Designing a minibinder against a Planctomycetota response regulatory domain

The target is a response regulatory domain-containing protein from unclassified Planctomycetota: MVSEQKRILAVDDNGAMLKVVRFTLERAGFHVTTARNGREAWDLLQREDFDLVLTDYQMPEMTGETLSRRMREVERLRDVPIIILSAKGLEINLDRLLAELKIHEIVLKPFSPSGLVATVEACLDKEARVV

The starting minibinder is: DDDDPSVEELDEMYAEFIEFYQDEIIKLLKALFDDKDDDDGKLSSEEKKELLSRLLKSFVEQLEKMEEFFEAAREELEKKEKDKQ

The two are predicted to dock like this:
């Protein structure tokens, strides 16, 4: 009855973005839990299991980078896939983040609904087929 | 199904999203044409205009896809509401 629905934690301090992300991914068949900041996301991660974390890069107090580092330090969360949302034109060292934190993908804003779904699906497939 | 937004809530969600992205576009345009950043000196004025044209075209295309998505979702929710009557 339930079993196969993948669970996604979506983290963004912008409420409009969270609403669109949640709506988009839920229509694609995912279960989505939202968090407005890294602390709220961290609390959820302590209480629930997620198949993927989709997080904004630039957030107050705890950035997506900091959240990702915390996840990699905890054994239960160490292999949970992470996708970072980044605004185009940000000057960040994305290649280093990908390598150091095992970030699965970085998605640029703006994104199309189908593009976001495809990236999430590909991320979940790669996790199952790591060779 | 129980988690579906109302048609009114969907319309509000779309409007908020559009307002947010309009603001982000304005910020991007200001950054591209701000002469205070000498690192942009790697691109000629003509190259900056070409880059801007490509970015705006891509941005408009993505927003059009988002609009189509919301319109399709809106039609589905309207049909569900009528079927409940």
């Amino acid at each position: 009855m339930v079993s196969e629905q993948k669970r996604i934690l979506a983290v963004d301090d912008n409420g409009a973005m969270l609403k669109v992300v949640r709506f988009t991914l839920e229509r694609a068949g995912f279960h989505v839990t939202t968090a407005r900041n890294g602390r709220e996301a961290w609390d959820l991660l302590q209480r629930e299991d997620f198949d993927l974390v989709l997080t904004d890069y630039q957030m107050p107090e705890m950035t997506g980078e900091t959240l990702s580092r915390r996840m990699r330090e905890v054994e239960r969360l160490r292999d949970v896939p992470i996708i970072i949302l980044s605004a185009k034109g940000l000057e960040i060292n994305l290649d280093r983040l990908l390598a150091e934190l095992k970030i699965h993908e970085i998605v640029l804003k703006p994104f199309s609904p189908s593009g976001l779904v495809a990236t999430v699906e590909a991320c979940l497939d790669k996790e199952a087929r790591v060779v | 199904d129980d988690d579906d937004p109302s048609v009114e809530e969907l319309d509000e969600m779309y409007a908020e999203f559009i307002e947010f992205y309009q603001d982000e576009i304005i910020k991007l345009l200001k950054a591209l044409f701000d002469d205070k950043d000498d690192d942009d000196g790697k691109l000629s004025s003509e190259e900056k205009k070409e880059l801007l044209s490509r970015l705006l075209k891509s941005f408009v295309e993505q927003l059009e896809k988002m609009e189509e998505f919301f319109e399709a979702a809106r039609e589905e929710l309207e049909k569900k509401e009528k079927d409940k009557q």

All structures and binding effects here are predicted, not measured, and could be wrong.

Which is predicted to bind more tightly, the starting design or a variant swapping phenylalanine 70 to histidine and alanine 73 to glutamate? The starting design. Neither settles into a reliable pose, so contacts cannot explain the difference.

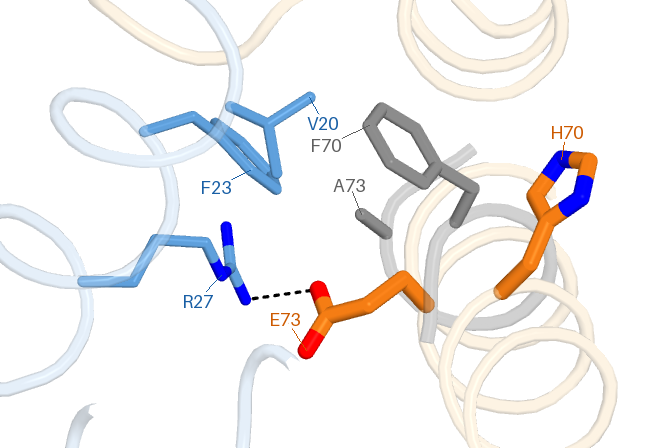
Binder positions 70 and 73 with target Val20, Phe23 and Arg27; old side chains are gray, new ones orange and target residues blue. These views use one predicted model apiece and draw its polar contacts as dashes; some don't hold up in repeat predictions, and the text doesn't count them.

Does swapping aspartate 35 to arginine, phenylalanine 59 to leucine and methionine 66 to threonine increase or decrease predicted binding? It increases it greatly, making this the current lead. A credible pose appears, with Thr66 on the second helix resting against the target's Pro113. Arg35 only grazes the target's Leu90, and Leu59 makes no lasting contact. No swap can be credited alone.

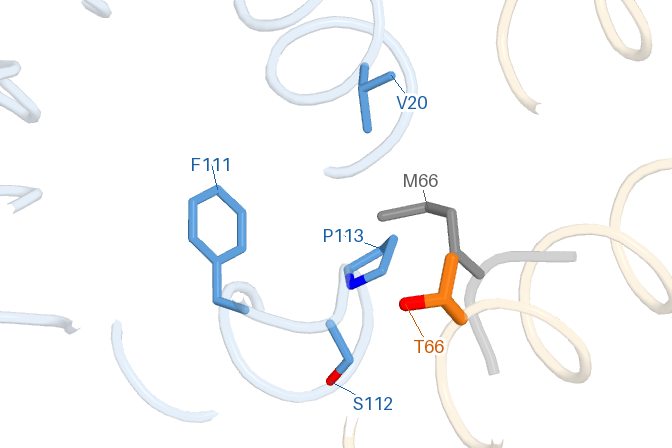
Methionine 66 to threonine, with target Val20, Phe111, Ser112 and Pro113.

With proline 5 to glutamate, glutamate 24 to serine and threonine 66 to valine, is the binder predicted to be stronger or weaker than the current lead? Weaker. Position 5 nearly loses its hold on the target's Phe23, while Ser24 still meets the target's Pro110. Val66 touches the target's Ser112 as well as Pro113, but the binder's Gln62 loses its hydrogen bond to the Ser112 backbone, a possible cost.

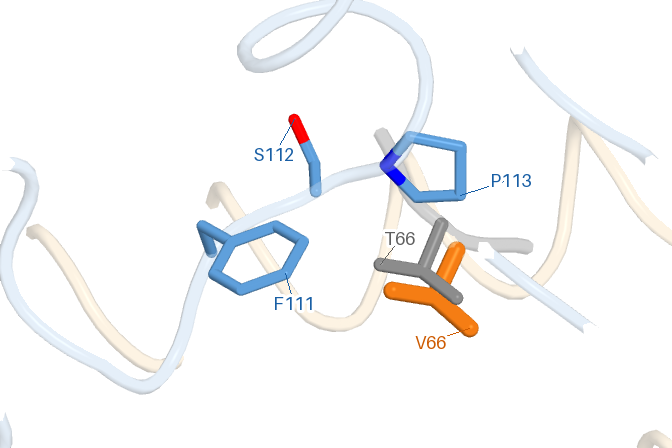
Threonine 66 to valine, with target Phe111, Ser112 and Pro113.

Is a variant swapping phenylalanine 69 to glutamate and phenylalanine 70 to glutamate expected to bind less well? Yes, far less well, with no dependable pose. In the current lead, Phe69 lies against the target's Phe23, Thr24, Arg27 and Pro113, and Phe70 covers its Val20. Charged side chains are probably poor substitutes on this largely hydrophobic patch.

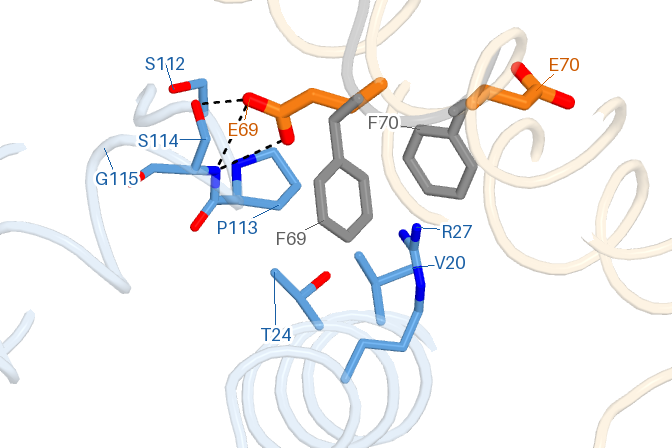
Glutamates at binder positions 69 and 70, with target residues including Val20, Thr24, Arg27 and Pro113.

If we swap phenylalanine 20 to tryptophan, glutamate 71 to arginine and alanine 73 to threonine, does predicted binding suffer? No, it improves, and this becomes the current lead. On the first helix, Trp20 keeps the old contacts with the target's Met17 and Lys109 and adds Asn14, Pro110 and Phe111. Its broader ring is a plausible, though not isolated, cause. Position 71 stays out of contact, and Thr73 keeps the target's Phe23 but lets go of Arg27.

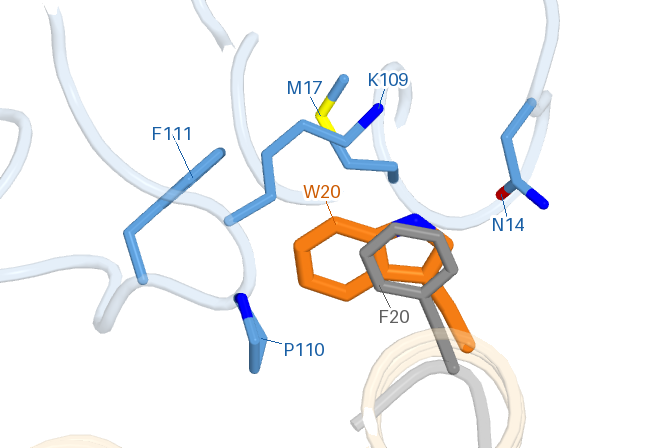
Phenylalanine 20 to tryptophan, with target Asn14, Met17, Lys109, Pro110 and Phe111.

Which binds more tightly in the predictions, the current lead or a variant with glutamate 16 to lysine and tyrosine 21 to phenylalanine? The variant, so both swaps carry forward. Position 16 gives up a salt bridge to the target's Lys19 and merely brushes Ala16. Phe21 sits on the target's Pro110, as the tyrosine did. The contacts do not explain the gain.

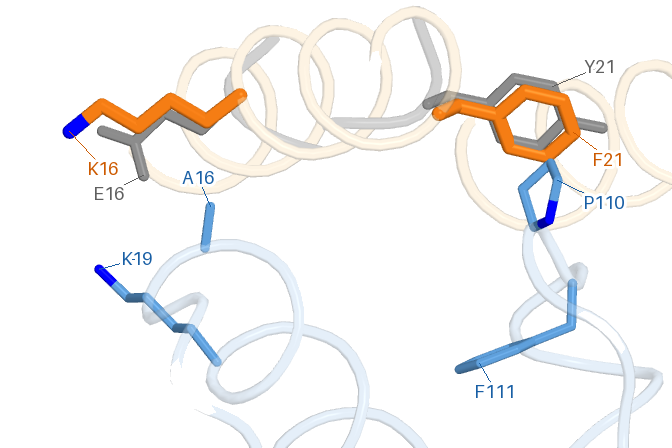
Glutamate 16 to lysine and tyrosine 21 to phenylalanine, with target Ala16, Lys19, Pro110 and Phe111.

How does predicted binding respond to glutamate 24 to glutamine, leucine 28 to methionine and phenylalanine 69 to lysine? It drops sharply, and the pose becomes uncertain. Neutral glutamine cannot reproduce Glu24's salt bridge to the target's Lys109, and lysine puts a charge where Phe69 covered the target's Phe23. Either could matter, as could replacing Leu28, which rested on the target's Ala87.

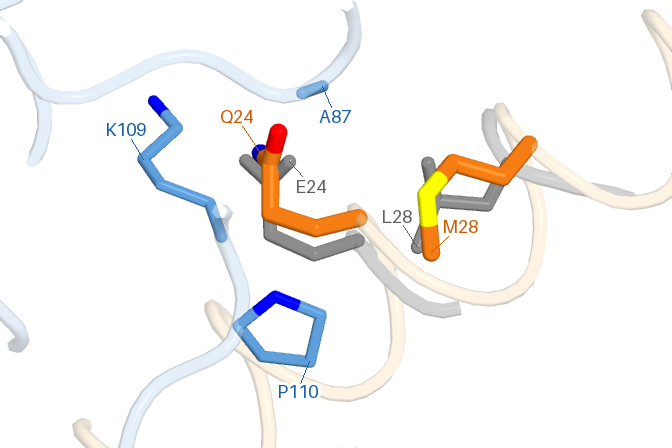
Glutamate 24 to glutamine and leucine 28 to methionine, overlaid on the earlier pose, with target Ala87, Lys109 and Pro110.

Do methionine 13 to tryptophan, phenylalanine 21 to tryptophan and glutamine 62 to serine make a stronger or weaker binder in the model? Weaker. Trp21 gains a hydrogen bond to the backbone of the target's Phe111, and the binder's Ile25 now meets Pro110. However, position 13 loses the target's Val20, the binder's Leu10 leaves Phe23, and Ser62 retains only the backbone bond to the target's Ser112. These losses may outweigh the gains.

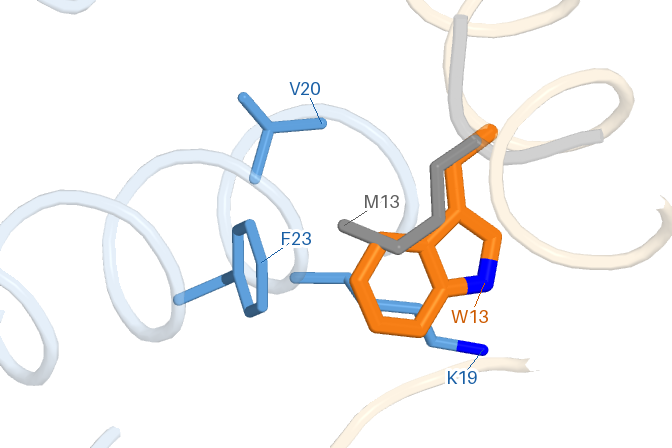
Methionine 13 to tryptophan, with target Lys19, Val20 and Phe23.

Does swapping leucine 10 to alanine, glutamate 24 to phenylalanine and isoleucine 25 to leucine weaken predicted binding? Yes, severely, and no clear pose remains. Alanine is probably too short to replace Leu10 against the target's Phe23, and phenylalanine cannot form a salt bridge with its Lys109. Ile25 had only skimmed the target's Pro110.

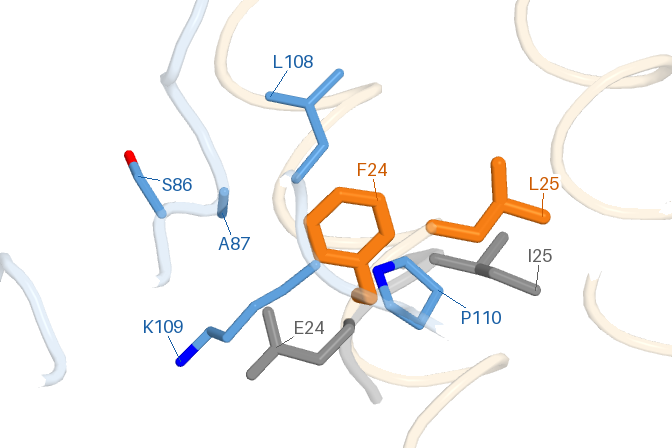
Glutamate 24 to phenylalanine and isoleucine 25 to leucine, overlaid on the earlier pose, with target residues including Ala87, Lys109 and Pro110.

Would predicted binding suffer from aspartate 4 to glutamate and tryptophan 20 to methionine? Yes, badly. Met20 reaches only the target's Ala16 and Met17, abandoning Asn14, Lys109, Pro110 and Phe111. The binder's Glu24 also loses its salt bridge, and its Phe70 leaves the target's Val20. Since Asp4 hardly touched the target, losing the large ring is the likelier cause.

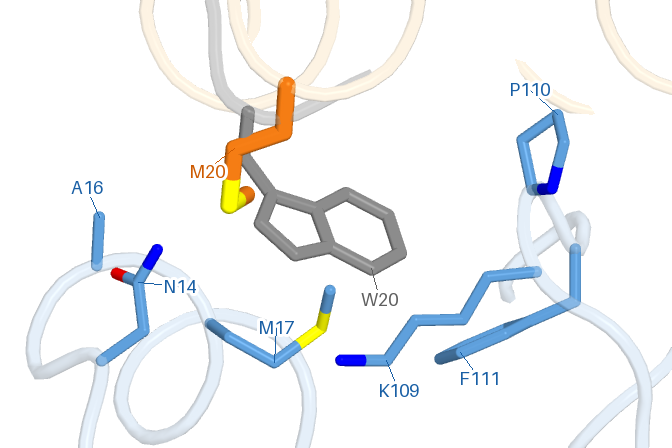
Tryptophan 20 to methionine, with target Asn14, Ala16, Met17, Lys109, Pro110 and Phe111.

Which is modelled to bind more tightly, the current lead or a variant with leucine 51 to arginine and threonine 73 to valine? Neither; they look equivalent, and the lead stays. Position 51 has no stable target contact either way. Valine, similar in shape to threonine, keeps the target's Phe23 and adds Arg27 without evident benefit.

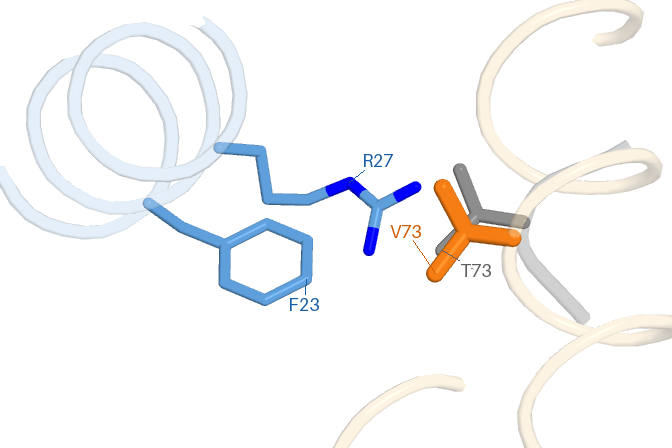
Threonine 73 to valine, with target Phe23 and Arg27.

What happens to predicted binding with proline 5 to aspartate, glutamine 62 to serine and phenylalanine 70 to tyrosine? It falls steeply. Position 5 leaves the target's Phe23 and position 70 its Val20. Ser62 bonds to the backbone of the target's Phe111 and Ser112 but misses the Ser112 side chain. The binder's Phe17 loses the target's Met17 and Pro113, and Trp20 loses Asn14. New contacts from the binder's Lys16, Lys65 and Thr73 apparently cannot compensate.

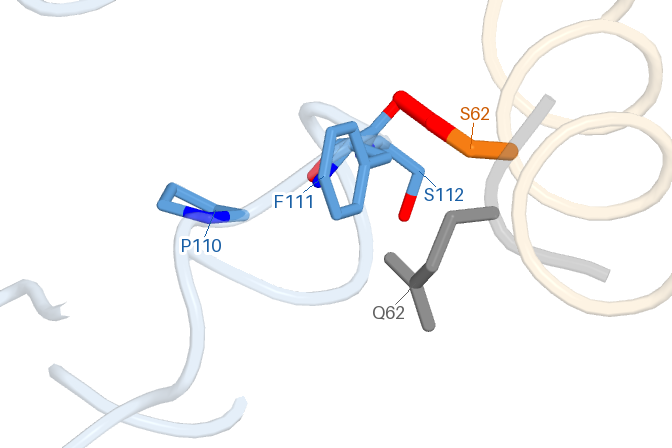
Glutamine 62 to serine, with target Pro110, Phe111 and Ser112.

Is a binder with leucine 56 to lysine and lysine 65 to glycine expected to be stronger or weaker? Neither; it is about on par, so the current lead stands. Position 56 stays clear of the target, and Lys65 only brushed the target's Ser112 and Ser114, so there was probably little to lose.

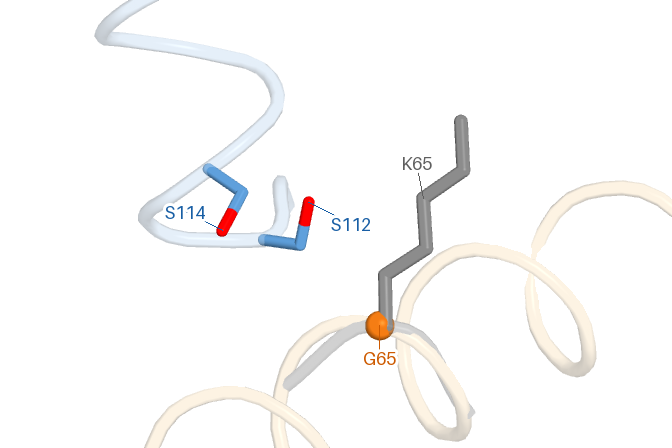
Lysine 65 to glycine, with target Ser112 and Ser114.

Does a variant with glutamine 62 to tyrosine and lysine 65 to threonine bind less well in the predictions? Yes, much less well. Tyr62 lies against the target's Pro110, Phe111 and Ser112 but makes neither of glutamine's hydrogen bonds, and the binder's Glu24 slips off Pro110. Thr65 stays marginal, which suggests that bulk at 62 is a poor trade for those bonds.

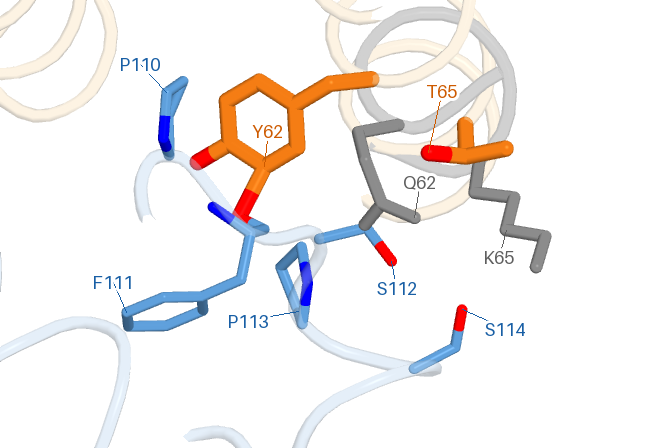
Glutamine 62 to tyrosine and lysine 65 to threonine, with target Pro110 through Ser114.

If we swap phenylalanine 21 to leucine, glutamine 62 to glutamate and lysine 65 to proline, does predicted binding suffer? Yes, heavily. Leu21 still meets the target's Pro110, but Glu62 holds only the backbone bond to its Ser112. The binder's Phe17 loses the target's Met17 and Pro113, and Trp20 loses Pro110. Proline within the second helix may distort it and shift the interface.

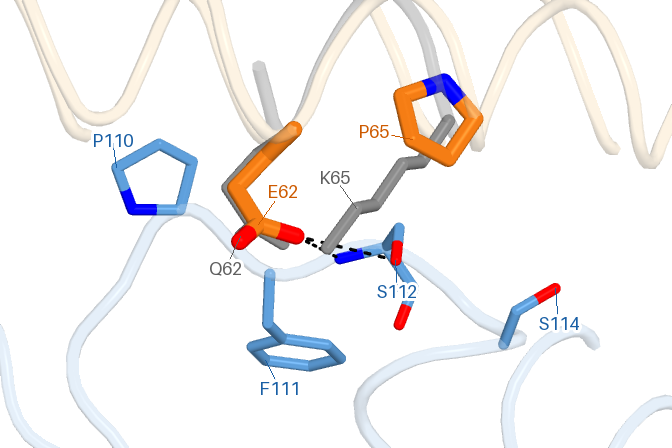
Glutamine 62 to glutamate and lysine 65 to proline, with target Pro110, Phe111, Ser112 and Ser114.

Which is predicted to bind more tightly, the current lead or a variant with glutamine 62 to glutamate and lysine 80 to arginine? Neither, so the lead is kept. Glu62 loses contact with the target's Phe111 but preserves both bonds to Ser112, suggesting glutamate alone does not explain the previous step's drop. Arg80 approaches the target's like-charged Arg27 with no clear net cost.

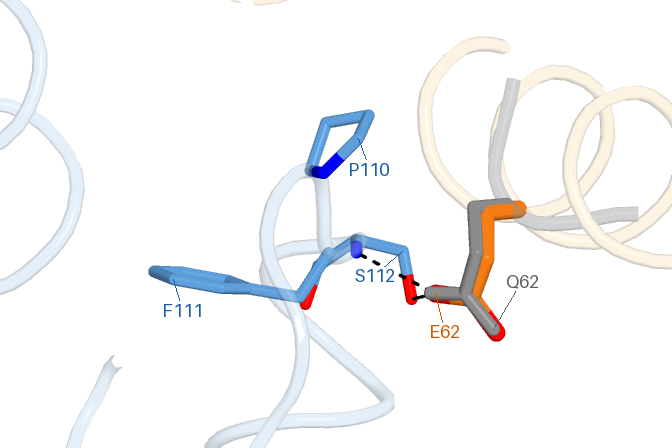
Glutamine 62 to glutamate, with target Pro110, Phe111 and Ser112.

The best design combines the swaps from the second, fifth and sixth steps, and is predicted to bind far better than the start: DDDDPSVEELDEMYAKFIEWFQDEIIKLLKALFDRKDDDDGKLSSEEKKELLSRLLKSLVEQLEKTEEFFRATREELEKKEKDKQ

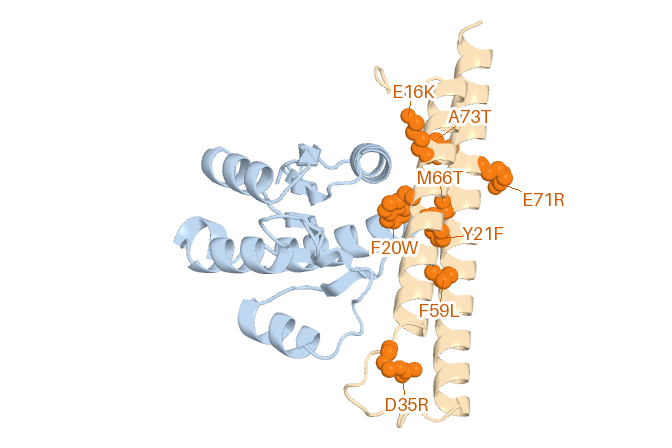
The final complex, with the target pale blue, the binder pale orange and side chains that differ from the start as orange spheres.

What does this target want from a binder? The predictions favor hydrophobic cover for its Met17, Val20, Phe23 and Pro113, supplied by the binder's Pro5, Leu10, Met13, Phe17, Phe69 and Phe70, with compact threonines at 66 and 73. They favor a broad tryptophan at binder position 20, reaching from the target's Asn14 to Phe111, with Phe21 and Leu59 on the target's Pro110 and Leu28 on its Ala87.

Among polar contacts, the predictions favor binder Glu24 paired with target Lys109, and glutamine or glutamate at 62 bonding to both backbone and side chain of target Ser112. Binder Glu76 also pairs with target Arg27, though no step tests it.

They disfavor charges at binder positions 5, 69 and 70, methionine at 20, loss of the acid at 24, serine or tyrosine at 62, and proline at 65. Every step combines swaps, so these individual preferences remain inferences.